How does a small helical protein grip a surface where greasy side chains lie among charged ones? It must cover the former without stranding the latter away from water or a partner. That is the problem posed by our target, a chaperonin from Anaerobacillus, or possibly one domain of it. Every structure here, and every gain, loss or tie, is a computed estimate rather than a measurement.

The target: MYQIGDKIITDVEGQQKEAEIVEIEKVFRETDKKGDFVDHGLAILEGGIPSIPLPYEFHDDVLIVHYPESKIEENKDDNKVIYRCKDNAYTLQIDDHRIVVGEDQLNKR

The starting minibinder, 79 residues long: PTLEKLLEIVIDFAEENGFGEEDKEFVRAYVDHNKEAKDLEVLKSKILFSLALRARDIYGDEDMAESILTQILNSPKLQ

The two are predicted to dock like this:
């Protein structure tokens, strides 16, 4: 788990460059009704939550998005998808630029 | 380097890469909610990163996702 201020080496265009983590943002990933993360499920950056074009509720690391298309009548009125925080995205300062990368991209280093 | 130019760039990017109207609506809302962003390179990077997540996680397109992530690393400037 990286922290703001951590310095790492990353590969940019075949050159290793020093980067500093200057911002950390949670990534919210789709879960099923048992609470397990869905393989190939949707993912949303925390800062992108206000941009969801659907009704949503966000409270304490739980995001609930309400989809207008019914999943099927057996789900009562429950056409919702629950997202939970699994990992982070990081804003890196490299030279005079800032970029956003995922935790998986940093761990492959 | 304006928000309108940024929106044009990311919408064109989404269209060129076969993203749908739902994806473009998400991008438009993202820009609209970040009108006062101080660093448009970071905003662009977050939008492209979000599109890479959608490509991989919704559409299963690992090649497109890696292409987007590589573009973020190698060419962050807007103009």
């Amino acid at each position: 788990m990286y922290q703001i201020g951590d310095k790492i080496i990353t590969d940019v265009e075949g050159q290793q460059k020093e980067a500093e983590i200057v911002e950390i943002e949670k990534v919210f990933r789709e879960t099923d009704k048992k609470g397990d993360f869905v393989d190939h499920g949707l993912a949303i950056l925390e800062g992108g939550i206000p941009s969801i074009p659907l009704p949503y509720e966000f409270h304490d690391d739980v995001l609930i998005v309400h989809y207008p298309e019914s999943k099927i009548e057996e789900n009562k009125d429950d056409n919702k998808v629950i997202y939970r925080c699994k990992d982070n995205a990081y804003t890196l300062q490299i030279d005079d630029h800032r970029i956003v990368v995922g935790e998986d991209q940093l761990n492959k280093r | 380097p304006t928000l309108e130019k940024l929106l044009e760039i990311v919408i064109d990017f989404a269209e060129e890469n076969g993203f749908g109207e739902e994806d473009k609506e998400f991008v438009r809302a993202y820009v609209d909610h970040n009108k006062e962003a101080k660093d448009l390179e970071v905003l662009k990077s977050k939008i492209l990163f979000s599109l890479a997540l959608r490509a991989r996680d919704i559409y299963g397109d690992e090649d497109m996702a890696e292409s987007i992530l590589t573009q973020i690393l190698n060419s962050p400037k807007l103009q």

Each variant is built on the best design so far, the incumbent, and its substitutions are carried forward only if it is predicted to do better.

Problem. Take A29V with Y30E in the binder's second helix. Ala29 rests against the target's Ser51, while Tyr30 covers the target's Gly48 and makes a backbone hydrogen bond with Ser51. Is this variant predicted to out-bind the starting design?

Solution. No, it falls far short, and no reliable complex emerges. Branching may crowd position 29, or glutamate may be a poor replacement for a ring lying over glycine.

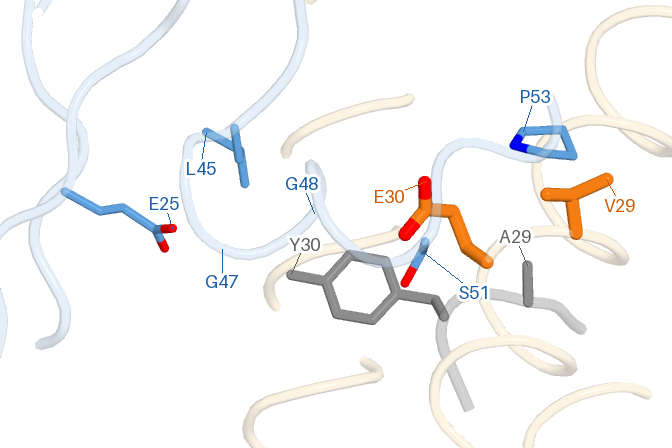
Y30E and A29V near the target's Gly47, Gly48 and Ser51, with old side chains gray, new ones orange and target residues blue. Throughout, dashed lines are the polar contacts of just the one model drawn; a bond that most other predictions lack is treated as absent in the text.

Problem. Consider E66L with L73F in the fourth helix. Glu66 grazes the target's Lys108, and Leu73 leans on its Ile99. Does the modelled variant hold on more tightly?

Solution. Seemingly not; its grip loosens. Phe73 reaches the target's Val12, His97 and Ile99, but Leu66 finds no lasting partner and the binder's Leu69 leaves the target's Gln105. The bulky ring may displace the helix.

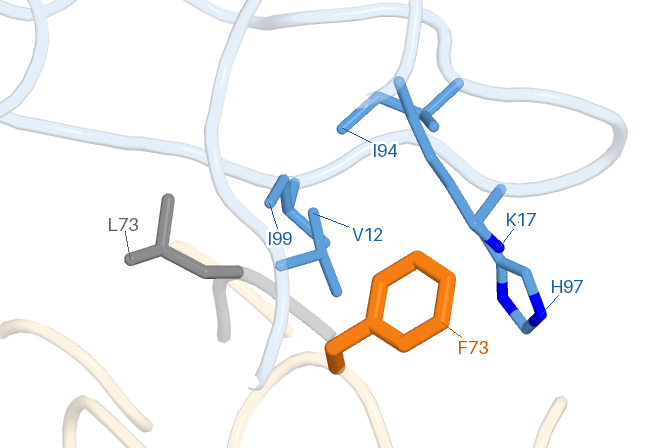
L73F beside the target's Val12, His97 and Ile99, with the old binder laid onto the new pose.

Problem. Now try F49L with L73I. Phe49, in the third helix, spans the target's Leu45, Ala89, Val100, Val101 and Gly102, while Leu73 meets its Ile99. Is the predicted binding tighter or looser?

Solution. Tighter, so this variant becomes the incumbent. Leu49 keeps that patch except Ala89, Ile73 adds the target's Val12, and the binder's Arg56 gains a salt bridge to the target's Asp104. Aliphatic side chains perhaps seat the helices better, though we cannot divide the credit.

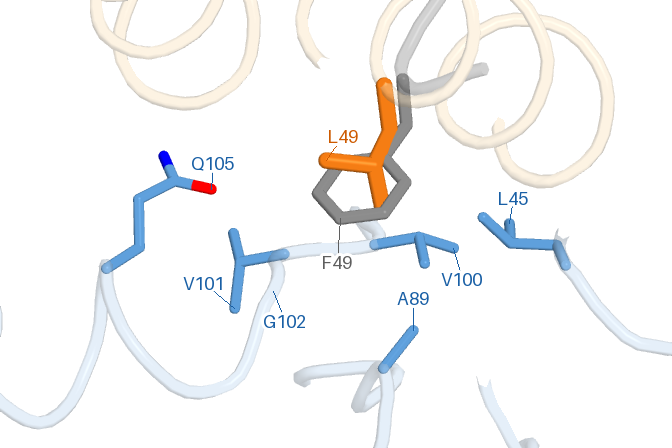
F49L among the target's Leu45, Ala89, Val100, Val101 and Gly102.

Problem. Take S45T with K46D. Ser45 nestles against the target's Ile99 and Val100, hydrogen-bonding to the latter's backbone. Lys46 touches the target's Leu45 and Val100 and forms salt bridges with its Glu23 and Glu25. Can this variant beat the incumbent in prediction?

Solution. No, it loses badly, with no trustworthy placement on the target. Aspartate would face acids that probably repel it, and threonine's extra methyl may not fit.

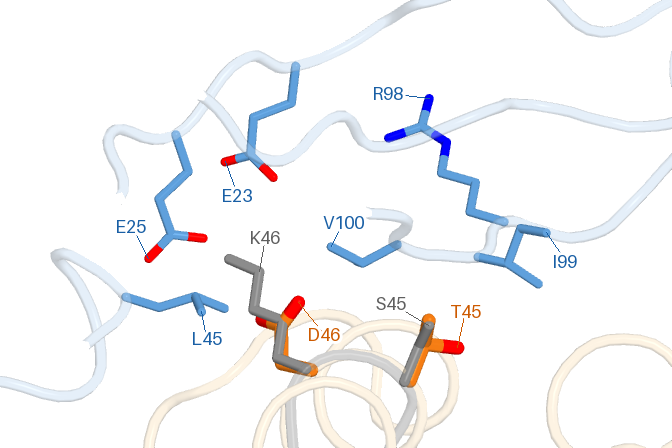
K46D and S45T near the target's Glu23, Glu25, Ile99 and Val100, with the variant laid onto the earlier pose.

Problem. Consider R54V with I73R. Arg54 only brushes the target's Leu42, and Ile73 sits against its Val12 and Ile99. Should we expect a firmer grip?

Solution. Seemingly not; the expected grip stays similar, and the incumbent stands. Val54 remains peripheral. Arg73 gives up Val12 but keeps Ile99 and hydrogen-bonds to the target's Thr10, so a polar bond may offset lost packing.

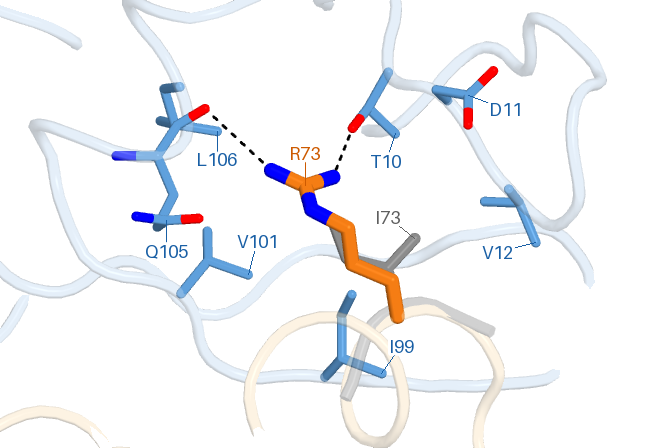
I73R near the target's Thr10, Val12 and Ile99.

Problem. Try A29S with V42A. Ala29 touches the target's Ser51, and Val42, in the third helix, lies along its Arg98. Is the computed binding tighter or looser?

Solution. Much looser, and the complex cannot be placed with confidence. Serine favors helices less than alanine does, and trimming valine removes nonpolar surface; either could be responsible.

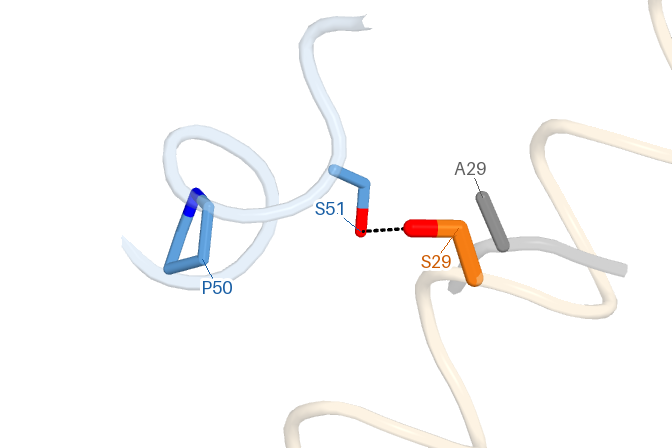
A29S beside the target's Pro50 and Ser51.

Problem. Take Y30N with P76E. Tyr30 covers the target's Gly48, and Pro76, in the binder's tail, touches the target's His97 and Ile99. Is this variant predicted to out-bind the incumbent?

Solution. No, it falls short. Asn30 merely skims the target's Ser51, and Glu76 lands near its Glu13. Lost packing and repulsion between acids are both plausible costs.

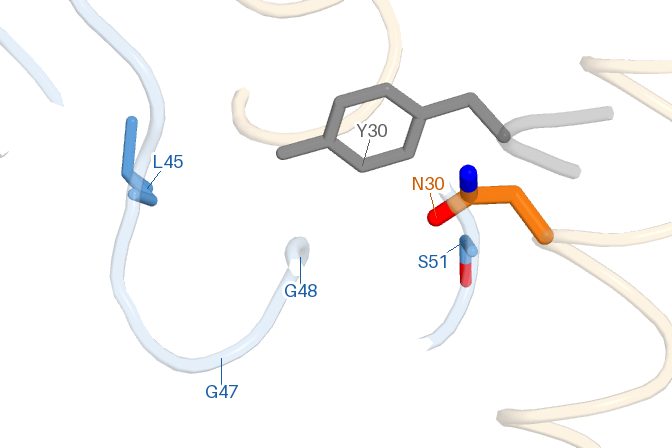
Y30N near the target's Gly47, Gly48 and Ser51.

Problem. Consider V42T with K46R. Val42 contacts the target's Arg98, while Lys46 pairs with its Glu23 and Glu25 and touches its Leu45 and Val100. Does the modelled hold tighten?

Solution. Seemingly not; it weakens. Thr42 keeps Arg98, and Arg46 keeps the salt bridges and Val100 but leaves Leu45. Such similar contacts explain little, though preserving charge and rough shape is evidently no guarantee.

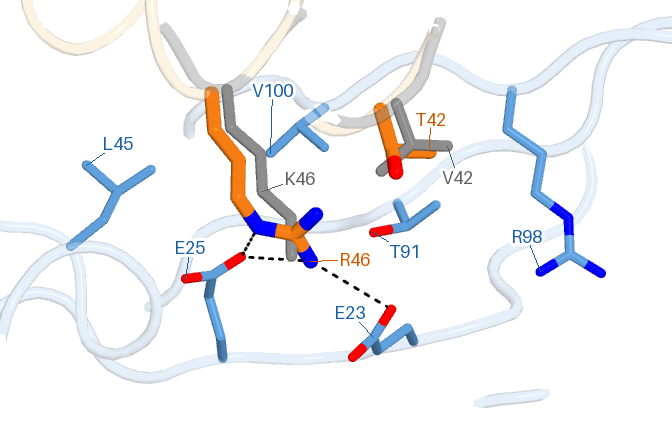
K46R and V42T near the target's Glu23, Glu25, Leu45 and Arg98.

Problem. Now try E41N with K77P. Glu41, in the third helix, lightly touches the target's His97 and Arg98, and Lys77, in the tail, grazes its Asp96. Is tighter or looser binding predicted?

Solution. Tighter, giving us a new incumbent. Asn41 stays marginal, while Pro77 settles against the target's His97 as the binder's Pro76 withdraws. Proline may stiffen the tail usefully, although its contribution is not isolated.

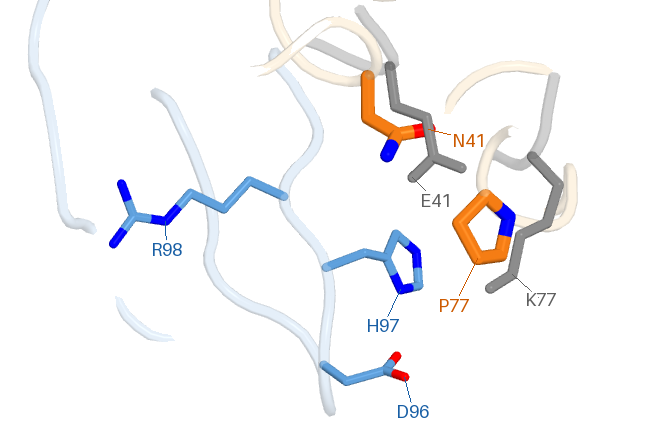
E41N and K77P near the target's Asp96, His97 and Arg98.

Problem. Take S45D with R56N in the third helix. Ser45 lies against the target's Ile99 and Val100, bonding to the Val100 backbone, and Arg56 sits near the target's similarly charged Arg29. Can this variant come out ahead in prediction?

Solution. No, it falls far behind. Yet Asp45 keeps serine's contacts, and Asn56 hydrogen-bonds to the target's His40. A likely cost is stripping water from a carboxylate in nonpolar surroundings.

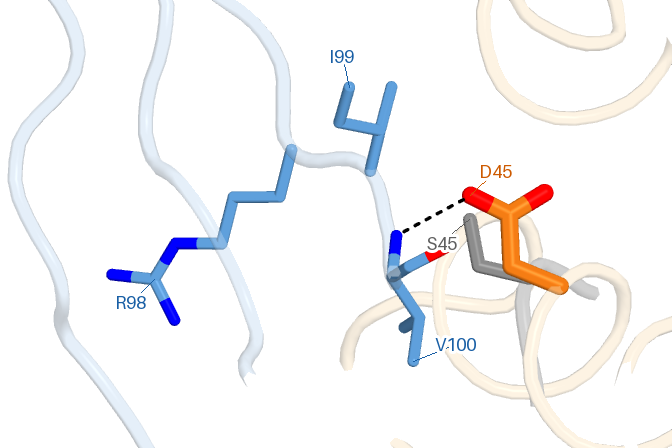
S45D beside the target's Arg98, Ile99 and Val100.

Problem. Consider F26L with R56W. Phe26, in the second helix, touches the target's Ser51, and Arg56 neighbors its Arg29. Is the variant expected to hold on more tightly?

Solution. Seemingly not; its grip slackens. Leu26 hardly reaches Ser51, while Trp56 rests on the target's His40 and hydrogen-bonds to it. Both replacements of Arg56 accompany losses, so its ability to pair with the target's Asp104 may outweigh repulsion from Arg29.

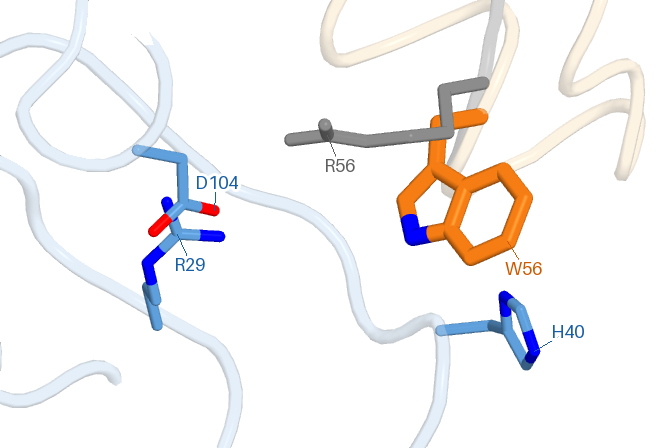
R56W among the target's Arg29, His40 and Asp104.

Problem. Try Y30F with S45R. Tyr30 covers the target's Gly47 and Gly48 and makes a backbone hydrogen bond with its Ser51, while Ser45 fits against its Ile99 and Val100. Is the computed binding tighter or looser?

Solution. Far looser, with no dependable complex. Tyrosine's hydroxyl may matter, but threonine, aspartate and arginine at position 45 all accompany large losses, suggesting little room for anything bigger than serine.

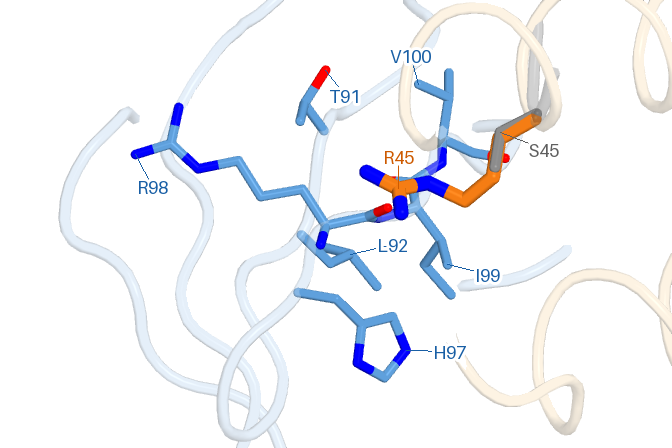
S45R near the target's Arg98, Ile99 and Val100, with the variant laid onto the earlier pose.

Problem. Take H33R with I72V. His33, in the second helix, touches the target's Pro50 and hydrogen-bonds to its backbone, and Ile72, in the fourth, contacts the target's Ile99. Is this variant predicted to out-bind the incumbent?

Solution. No, it trails by a wide margin. Arg33 trades Pro50 for the target's Ser51, and Val72 scarcely reaches the target's Ile99 and Val100. One side chain is perhaps too long and the other too short.

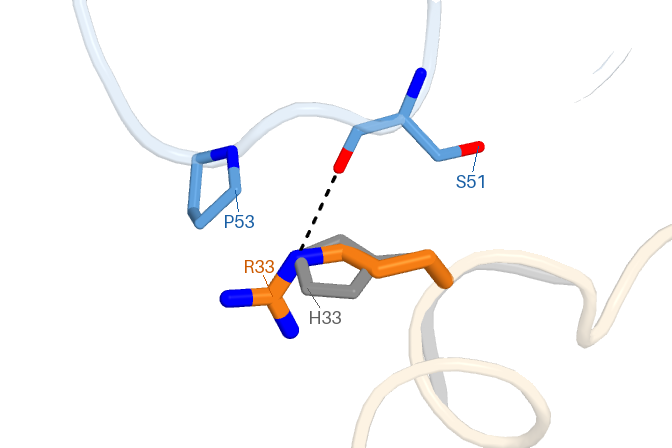
H33R near the target's Ser51 and Pro53, with the old binder laid onto the new pose.

Problem. Consider I58L with L69N. Ile58, in the third helix, meets the target's Leu42, while Leu69 lies against its Gln105 and makes a backbone hydrogen bond with it. Does the modelled grip improve?

Solution. Seemingly yes, and both substitutions are kept. Leu58 and Asn69 retain the same partners, without that hydrogen bond, so the contacts do not explain the gain. Leucine may suit the helix better, or asparagine its polar neighbor.

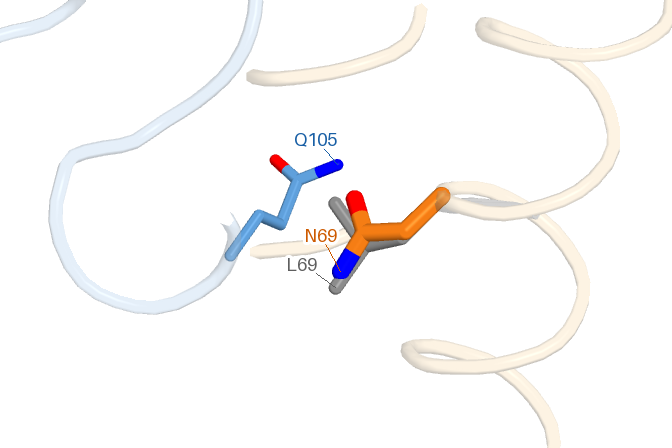
L69N beside the target's Gln105.

Problem. Now try V31I with H33A in the second helix. Val31 has no lasting contact with the target, and His33 touches and hydrogen-bonds to the target's Pro50. Is the predicted binding tighter or looser?

Solution. Tighter, and this variant takes over. Ile31 stays out of the interface, while Ala33 fits against the target's Pro50 and Ser51. The binder's Asn34 now hydrogen-bonds to the backbone of the target's Gly47, and its Asn69 to the target's Gln105. A small residue may permit a closer approach, though Ile31 could also help the fold.

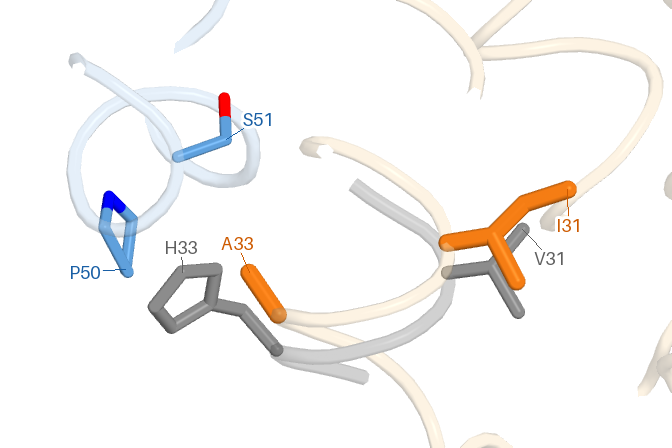
H33A and V31I, shown with the target's Pro50 and Ser51.

Problem. Take K44R in the third helix with S75A in the tail. Neither Lys44 nor Ser75 consistently touches the target. Can this variant beat the incumbent in prediction?

Solution. No, it ties and is set aside. Arg44 finds no partner and Ala75 only brushes the target's His97, probably too little to matter.

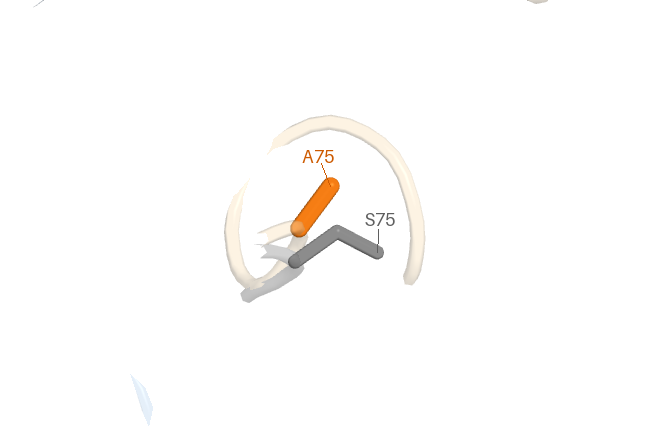
S75A, with no target residue close enough to be drawn.

Problem. Consider K35P, in the loop after the second helix, with K44R. Neither lysine makes a lasting contact with the target. Should we expect a stronger hold?

Solution. Seemingly not; the expected hold stays similar, and the incumbent remains. Pro35 and Arg44 are likewise out of contact, which probably explains the tolerance.

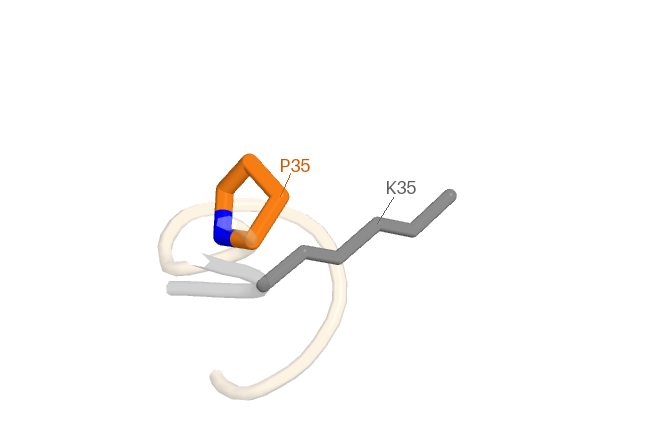
K35P, with no target residue near enough to appear.

Problem. Try S50K with D57E in the third helix. Ser50 grazes the target's Leu45, while Asp57 forms a salt bridge with its Arg29 and touches its His40. Is the computed binding tighter or looser?

Solution. Much looser. Lys50 hydrogen-bonds to the backbone of the target's Ala43, but Glu57 loses the salt bridge and approaches the target's acidic Glu30. The binder's Tyr30 and Ala33 also lose contacts, suggesting that the longer side chains shift the whole binder.

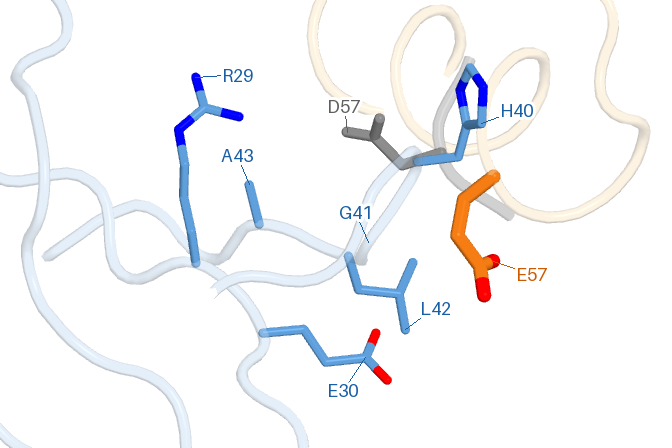
D57E among the target's Arg29, Glu30, His40 and Leu42.

Problem. Take L49V with P77Y. Leu49 sits against the target's Leu45, Val101 and Gly102, and Pro77 against its His97. Is this variant predicted to out-bind the incumbent?

Solution. No, it falls far short. Val49 exchanges Gly102 for the target's Val100, Tyr77 keeps His97, and the binder's Ile73 loses the target's Ile99. Valine may fill the patch poorly, or the tail may miss proline's rigidity.

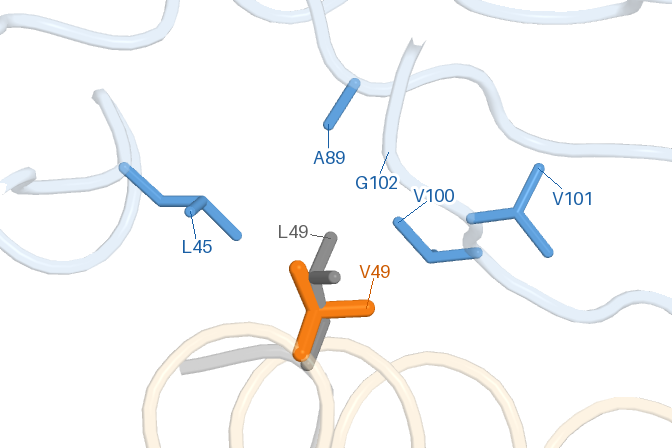
L49V among the target's Leu45, Val100, Val101 and Gly102.

The best design is therefore the V31I and H33A variant, which also inherits F49L, L73I, E41N, K77P, I58L and L69N. It is predicted to bind far better than the starting design, with a confidently modelled interface.

Its sequence: PTLEKLLEIVIDFAEENGFGEEDKEFVRAYIDANKEAKDLNVLKSKILLSLALRARDLYGDEDMAESINTQIINSPPLQ

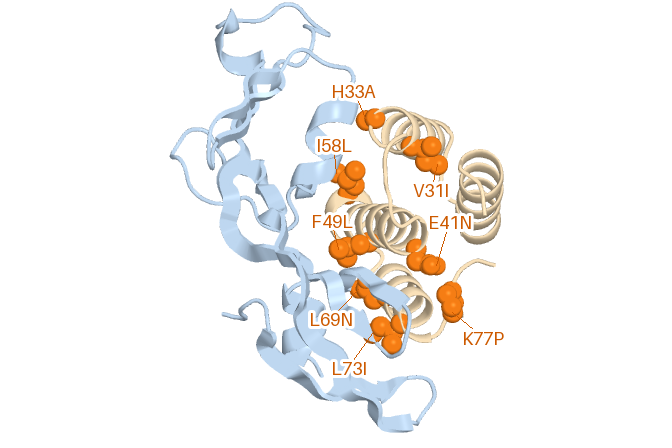
The final complex, with the target pale blue, the binder pale orange and side chains that differ from the start as orange spheres.

What, then, does this target want? Because the substitutions come in pairs, each preference is an inference. At the center, the predictions favor a small Ser45 bonded to the backbone of the target's Val100, and Leu49 on the target's Leu45, Val101 and Gly102. Around these they favor aliphatic side chains: Val42 on the target's Arg98, Leu58 on its Leu42, and Ile72 and Ile73 on its Ile99, although arginine appears tolerable at 73. Pro77 suits the target's His97, and Asn69 its Gln105.

Along the second helix, the predictions favor Tyr30 over the target's Gly47 and Gly48, with alanines at 29 and 33. The charges worth keeping are Lys46 for the target's Glu25, Arg56 for its Asp104 and Asp57 for its Arg29. The predictions disfavor enlarging position 45, shortening Leu49 or Ile72, lengthening positions 50 and 57 together, and placing acids beside the target's own, even when the change brings a new hydrogen bond.